Nanobody design against a Pseudomonadota peptidyl carrier protein

The target is a peptidyl carrier protein from Pseudomonadota, possibly one domain of a larger chain. The starting nanobody meets it across a helical stretch and a largely hydrophobic patch beside it.

Target sequence: MLGNKLLAYIAENYLGGECQQFALDTPLLELNIIDSSALFDLVDLLRREAGVTVPLKAVVPTNFKSVQHMLDLVERLQSESRPALAQAAGVA

Starting nanobody: QVQLQESGGGLVQAGGSLRLSCAASGNISSSWIMGWYRQAPGKEREFVAGILGTYTDYADSVKGRFTISRDNAKNTVYLQMNSLKPEDTAVYYCAARDISSDYEYWGQGTQVTVSS

In silico complex, binder last:
Amino acid sequence: MLGNKLLAYIAENYLGGECQQFALDTPLLELNIIDSSALFDLVDLLRREAGVTVPLKAVVPTNFKSVQHMLDLVERLQSESRPALAQAAGVA
Amino acid sequence: QVQLQESGGGLVQAGGSLRLSCAASGNISSSWIMGWYRQAPGKEREFVAGILGTYTDYADSVKGRFTISRDNAKNTVYLQMNSLKPEDTAVYYCAARDISSDYEYWGQGTQVTVSS
């Protein structure tokens, strides 16, 4: 699952593998767990693991506040990349 | 504190090229997002191109014609604009931001005018 991959990546690279209170809603930016130095790697990870290309206009604090916010961003981007089925299901 | 200074704007004929530069002063790291925006008269400011490390992004209207690049040693980002069209006429603004803060820094803008 993408959420578990994001949690594991962040725990290993920014928390030394210790994440007893690290969850999907942990406020990563507010706690300085990640910053701009992590963003390129996280954007690349989302591309590799979820097949989404994150537009740089979407690289804003709201979308990277927590792992859950990143999952919500991915879901939104995947919906936009499937216009025929997504349009029939979401817009009508 | 960061200051951004654009240069390289001017008047060019359609089909021509210009290279914009944006020199940053202050504590900007290569992990900051830098980019270019533009504003034509009577229109809202719009995204043109952005760069984060080696990752680049472009507005659809400029893909294939414009190239953003970055020289970290000089703290400078460039916009190479080729195959210019009259609709590219605008004030071009450099922007830089660090996602860990809500600050976005802007230059004062440089005018690009493309004559037909």

Residues are numbered sequentially along each chain, without an antibody scheme. The helical stretch holds target S36, S37, L39 and F40, while the neighboring patch runs from T53 through L56 and V59 to P61. All structures and outcomes here are computed, and none is a laboratory measurement. Each mutant is made from the incumbent, the best design so far, and compared with it.

The first mutant combines D98Q and D102N in the binder's CDR3. D98 hydrogen bonds to target S36, and D102 grazes target P61. The pair is predicted to be damaging, and the complex has no reliable pose. Both mutations remove a negative charge, and the longer glutamine may fit poorly against S36, but their effects cannot be separated.

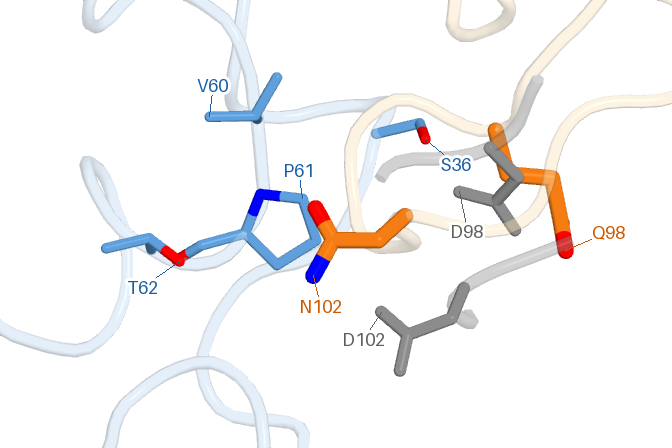
D98Q and D102N overlaid on the earlier pose near target S36, V60, P61 and T62, with old side chains gray, new ones orange and target residues blue. Throughout, dashed lines are the polar contacts of just the one model drawn; the text follows the consensus of the predictions, so the two can differ.

L52H changes a CDR2 leucine that lies against target L39, F40 and L56. It is predicted to be tolerated, with no gain, so the starting design stays. H52 keeps only F40, and the pose shifts: binder I33 and I99 reach F40, while S31 leaves target S36 and S37 and Y55 leaves T53. The new packing may offset the losses.

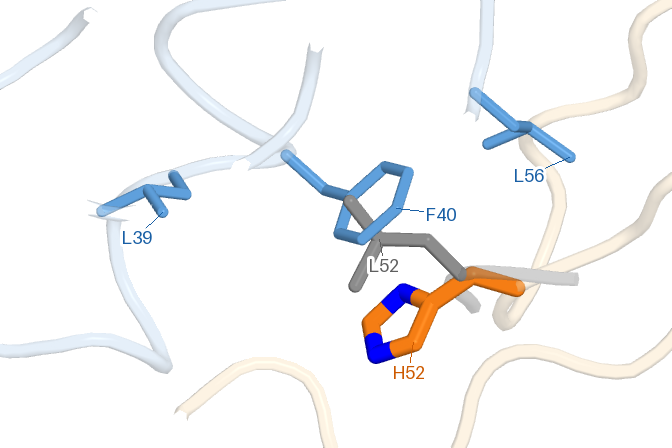
L52H with target L39, F40 and L56.

Y55R comes together with I99V. In CDR2, Y55 contacts target F40, V43, T53 and L56 and hydrogen bonds to the V54 backbone; in CDR3, I99 sits among target L39, V59, V60, P61 and F64. Predicted binding is weaker, and the mutant's placement is uncertain. Either losing the aromatic ring or shortening the isoleucine could loosen the hydrophobic packing.

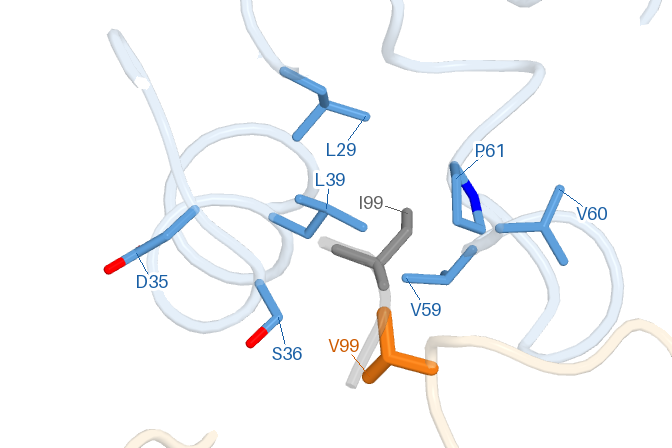
I99V with target residues including L39, V59, V60 and P61.

S30R and D57E alter CDR1 and CDR2. Binder S30 has no steady target contact, while D57 rests on target P55 and L56 and hydrogen bonds to the L56 backbone. The combination is computed to be favorable and becomes the incumbent. R30 brushes target F40, and E57 keeps the aspartate's contacts. Elsewhere, binder S31 loses S37, Y55 loses V43, and R97 loses its bond to L56. Longer reach may help at either position, though the contacts do little to explain the gain.

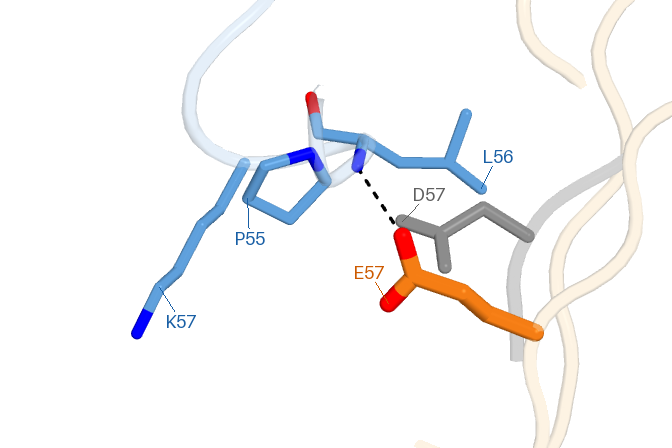
D57E with target P55, L56 and K57.

E104V replaces a CDR3 glutamate that makes no steady contact with the target. This mutant is expected to be a much stronger binder, and V104 is carried forward with R30 and E57. The valine has no steady contact either, so direct packing does not explain the result. Removing a charge or favoring an extended backbone at the base of CDR3 might contribute.

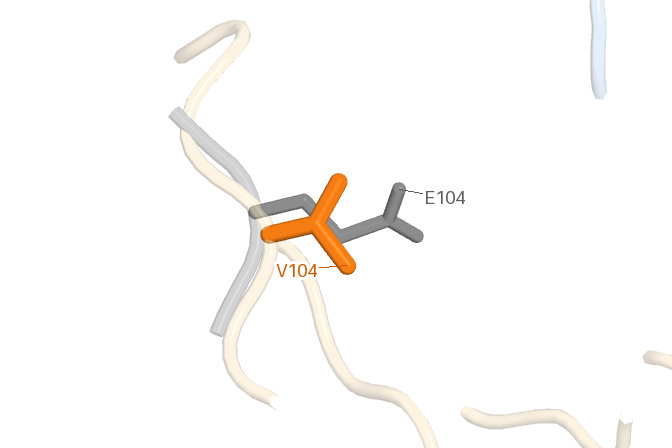
E104V, with no target residue close enough to be drawn.

I51L and S100N are paired next. Binder I51, in CDR2, lightly contacts target L56, and S100, in CDR3, sits against target S36. The pair is expected to hurt badly and yields no dependable pose. Asparagine may crowd S36, or leucine's different branching may disturb the support beneath CDR2.

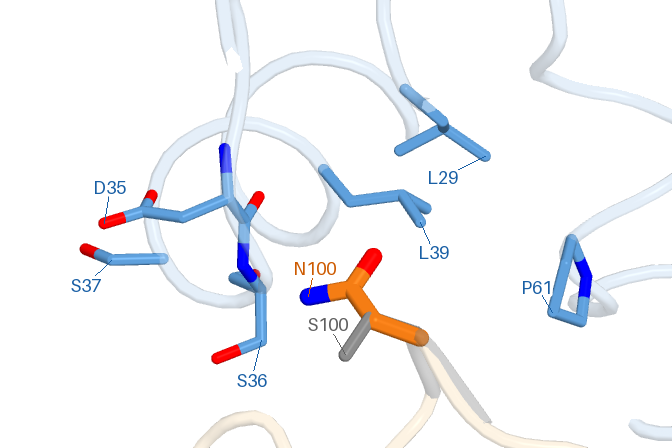
S100N overlaid on the earlier pose near target D35, S36, S37 and L39.

R97H and D98Q change adjacent CDR3 residues. R97 hydrogen bonds to the target V59 backbone, and D98 now only skims target S36. Predicted binding is far weaker, with no trustworthy arrangement of the chains. Histidine probably cannot reach the backbone as arginine does, but D98Q also appeared in an earlier unfavorable pair and may share the blame.

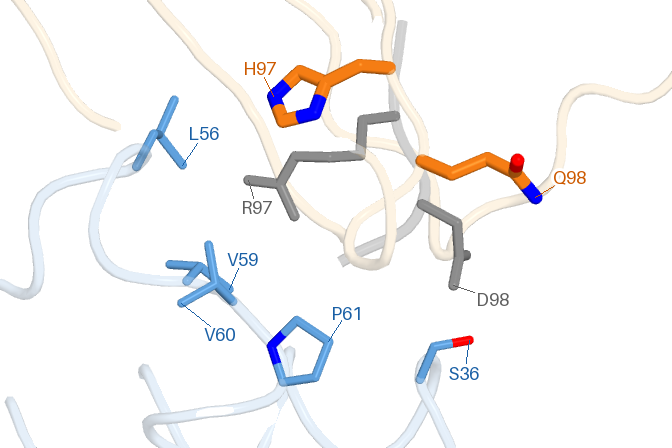
R97H and D98Q with target S36, L56, V59, V60 and P61.

R30S restores the original CDR1 serine. In the current incumbent, R30 lies against target F40 and forms a salt bridge with D41. The reversion is computed to be strongly unfavorable, and the binder's position becomes uncertain. This isolates the value of R30 in this background: serine presumably lacks both the length to cover F40 and the charge to pair with D41.

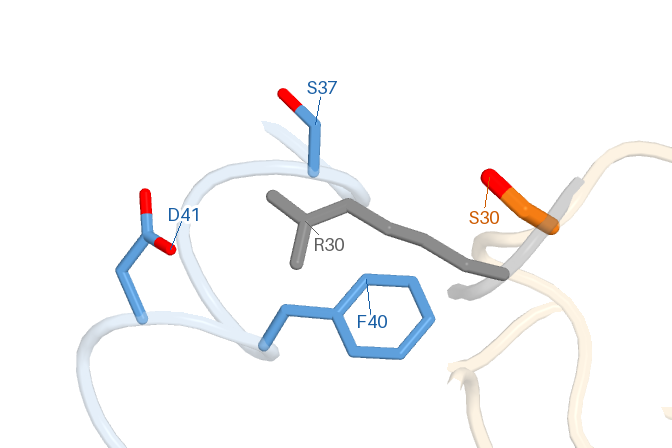
R30S with target S37, F40 and D41.

R97V and S100Y replace the CDR3 arginine bonded to the target V59 backbone and the serine beside target S36. Together they are predicted to be severely damaging, and no reliable complex emerges. Valine's side chain cannot donate a hydrogen bond, and tyrosine may be too large for the serine's space. Either could suffice.

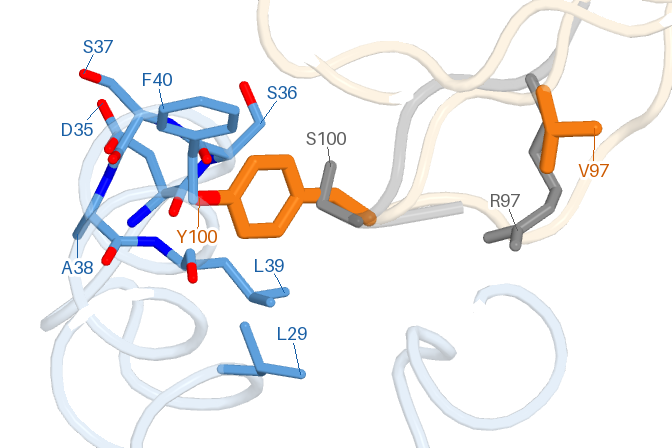
R97V and S100Y overlaid on the earlier pose near target D35, S36, S37, L39 and F40.

L52G is combined with S101T. Binder L52 now contacts target F40, L56 and V59, while S101 in CDR3 grazes P61. The mutant is expected to be a much weaker binder. G52 only brushes F40 and L56, and T101 has no steady contact. Binder I33 gains F40 and Y55 gains packing and a backbone bond at V54, but R30 loses F40 and D41, and S31 loses its bond to S36. A gap left by the leucine is a plausible cause, though S101T is not tested alone.

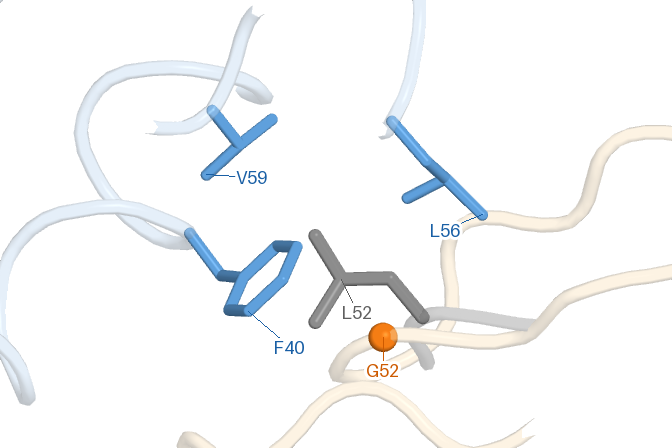
L52G with target F40, L56 and V59.

R30S returns alongside Y55R. Binder R30 engages target F40 and D41, and Y55 now lies against target R47, T53 and L56. Predicted binding is again much weaker, without a dependable pose. An arginine near R47 could be repelled, but R30S alone has a similar outcome, so little is learned about position 55.

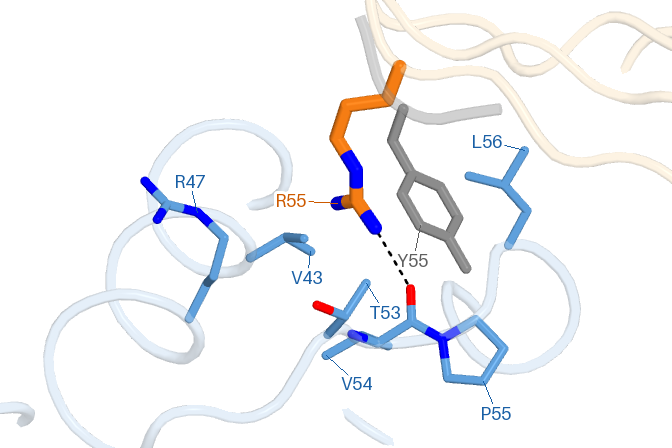
Y55R with target residues including R47, T53, V54 and L56.

L52N puts a polar amide where the binder's leucine meets target F40, L56 and V59. It is expected to hurt greatly, and the pose is unresolved. This hydrophobic surface probably needs a substantial side chain to cover it. Histidine, tolerated in the starting background, offers a ring to set against F40, which asparagine and glycine lack.

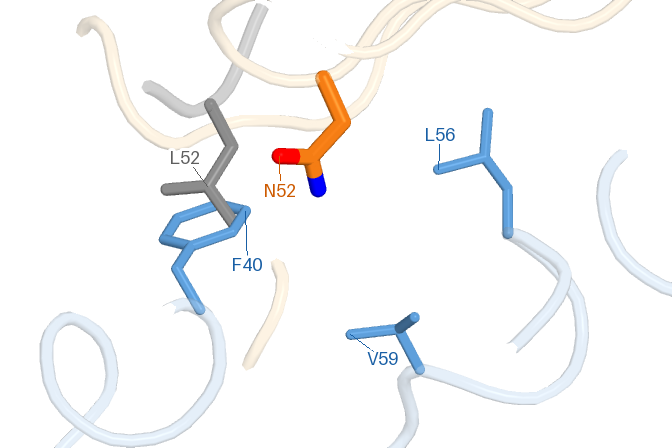
L52N with target F40, L56 and V59.

D98P replaces the CDR3 aspartate at the edge of target S36. Proline is predicted to be highly damaging and leaves no credible placement. So light a contact hardly explains the loss. The aspartate may instead help shape CDR3, which would also fit the results with glutamine, and proline further restricts the backbone.

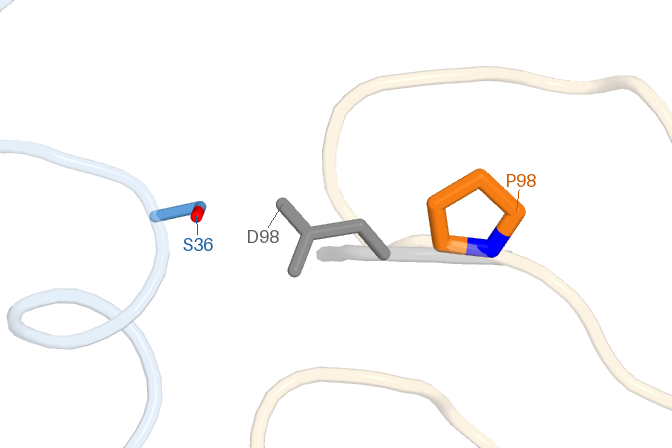
D98P with target S36.

I51M and E57D both fall in CDR2. I51 skims target L56, while E57 contacts P55 and L56 and bonds to the L56 backbone. The pair is computed to be very unfavorable. M51 still skims L56, and D57 keeps its L56 contacts but misses P55. Binder I99 and S100 gain interactions with S36, while S31 loses its bond there, L52 loses V59 and I99 loses F40. Either mutation might have nudged the binder out of its better fit.

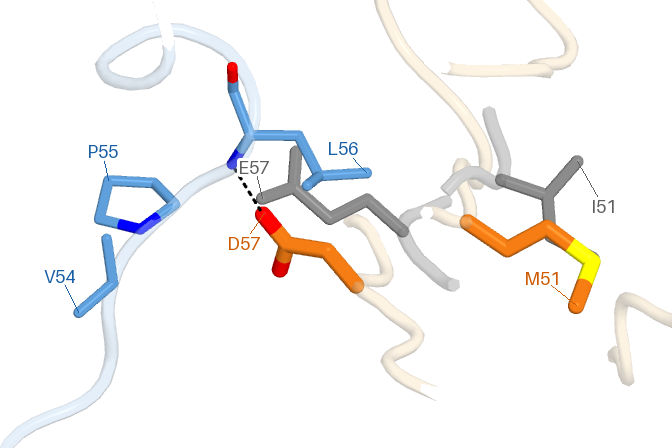
E57D and I51M with target V54, P55 and L56.

S31R enlarges a CDR1 serine that nestles against target S36 and hydrogen bonds to it. Predicted binding is far weaker, and the chains have no well-defined arrangement. Although arginine suits neighboring position 30, this spot probably has room only for a small side chain.

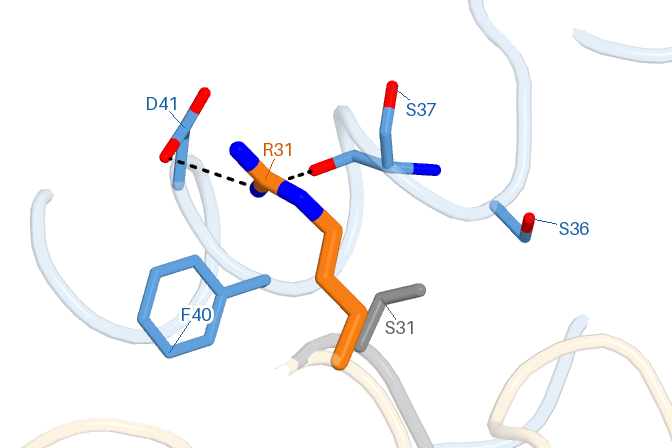
S31R with target S36, S37, F40 and D41.

D102G removes the CDR3 side chain that now rests on target P61. The mutant is expected to be a considerably weaker binder. G102 makes no steady contact. Binder S31 regains S37 and R97 regains its L56 bond, but the R30 salt bridge to D41 is lost, as are the Y55 contact with R47 and the I99 contact with F40. Uncovering P61 and loosening the loop may unsettle the wider interface.

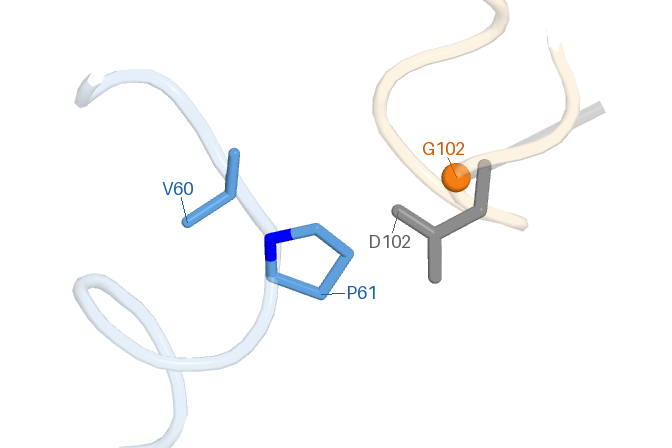
D102G with target V60 and P61.

S31L is paired with Y55R. Binder S31 bonds to target S36, and Y55 contacts target R47, T53 and L56. These mutations are expected to hurt severely, and no reliable pose results. Leucine may crowd position 31 as arginine seemed to. Y55R has been unfavorable in every combination, but never appears alone.

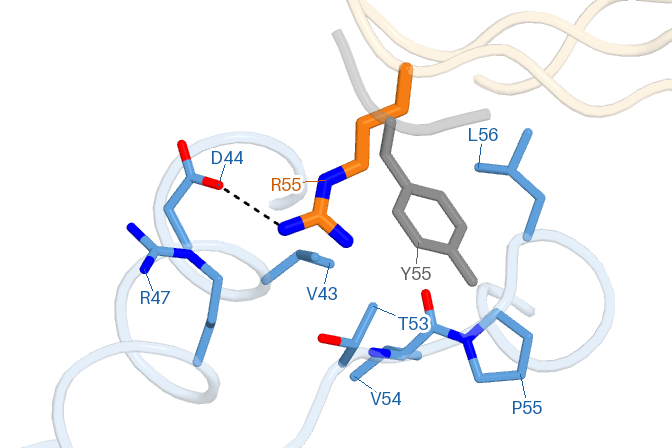
Y55R with target residues including V43, D44, R47, T53 and L56.

I51Y and E57T change the CDR2 isoleucine that grazes target L56 and the glutamate that contacts P55 and bonds to the L56 backbone. The combination is predicted to be very damaging, with the binder's placement in doubt. Tyrosine may be too bulky and threonine too short; the two are not separated.

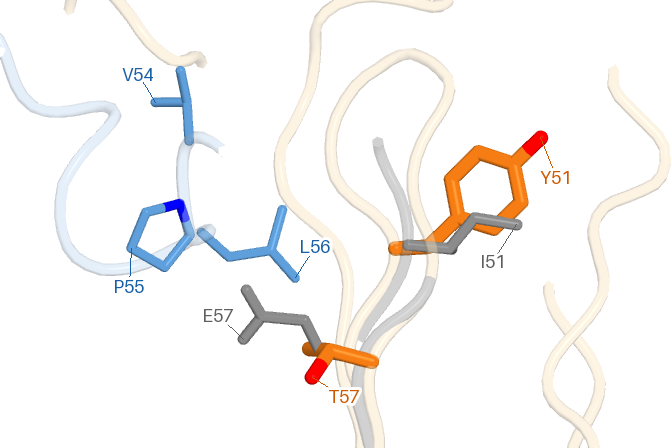
E57T and I51Y overlaid on the earlier pose near target V54, P55 and L56.

Y55Q and D102Y remove a tyrosine from CDR2 and add one to CDR3. Y55 lies against target R47, T53 and L56, and D102 against P61. The pair is predicted to be advantageous and becomes the incumbent. Q55 gives up R47, keeps T53 and L56, and hydrogen bonds to the V54 backbone. Y102 covers V60 and P61 and bonds to both the backbone and side chain of T62. Each seems to combine packing with well-placed polar groups, so neither gets sole credit.

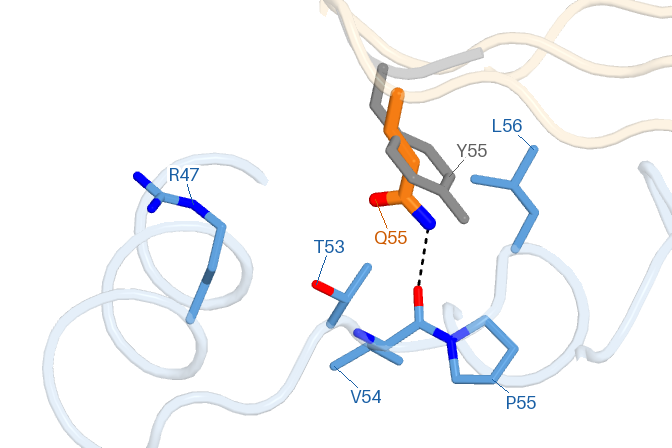
Y55Q with target R47, T53, V54, P55 and L56.

The best design carries S30R, Y55Q, D57E, D102Y and E104V, and is expected to be a much stronger binder than the start.

Final nanobody: QVQLQESGGGLVQAGGSLRLSCAASGNISRSWIMGWYRQAPGKEREFVAGILGTQTEYADSVKGRFTISRDNAKNTVYLQMNSLKPEDTAVYYCAARDISSYYVYWGQGTQVTVSS

Its interface is confidently predicted and includes the target's C-terminal tail. Framework F47 contacts target A89 and G90, and framework Y37 bonds to the backbone of V91 and A92. Binder I33, A95 and R97 also meet V91, and V104 now touches A92. These contacts may differ if the target continues into a longer chain.

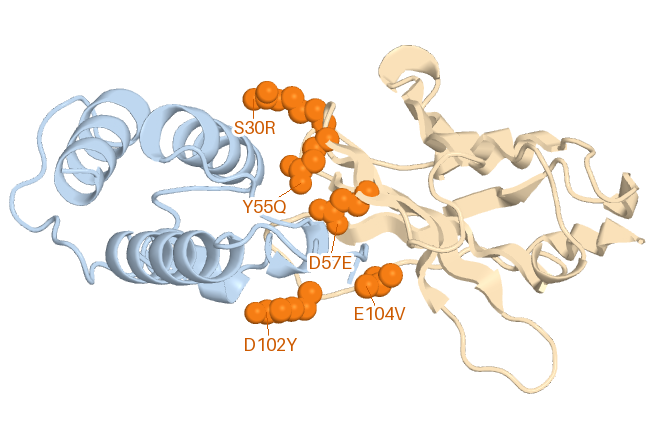
The final complex, with the target pale blue, the binder pale orange and side chains that differ from the start as orange spheres.

The predictions favor a binder that covers target L39, F40, L56 and V59 with hydrophobic side chains, here L52, I99 and I33, and surrounds them with polar contacts. Single mutations support arginine at 30 for target F40 and D41, a small serine at 31 against S36, leucine over asparagine at 52, aspartate over proline at 98, a side chain at 102 to cover P61, and valine over glutamate at 104.

On the less certain evidence of paired mutations, the predictions favor Q55, E57 and R97 to hydrogen bond with the target backbone at V54, L56 and V59, and tyrosine at 102 to reach T62. They also favor keeping I51 and a small residue at 100. The changes to avoid are added bulk beside target S36, small or absent side chains over the hydrophobic patch, loss of the positive charge facing D41, and proline or glycine at the CDR3 positions where they were tried.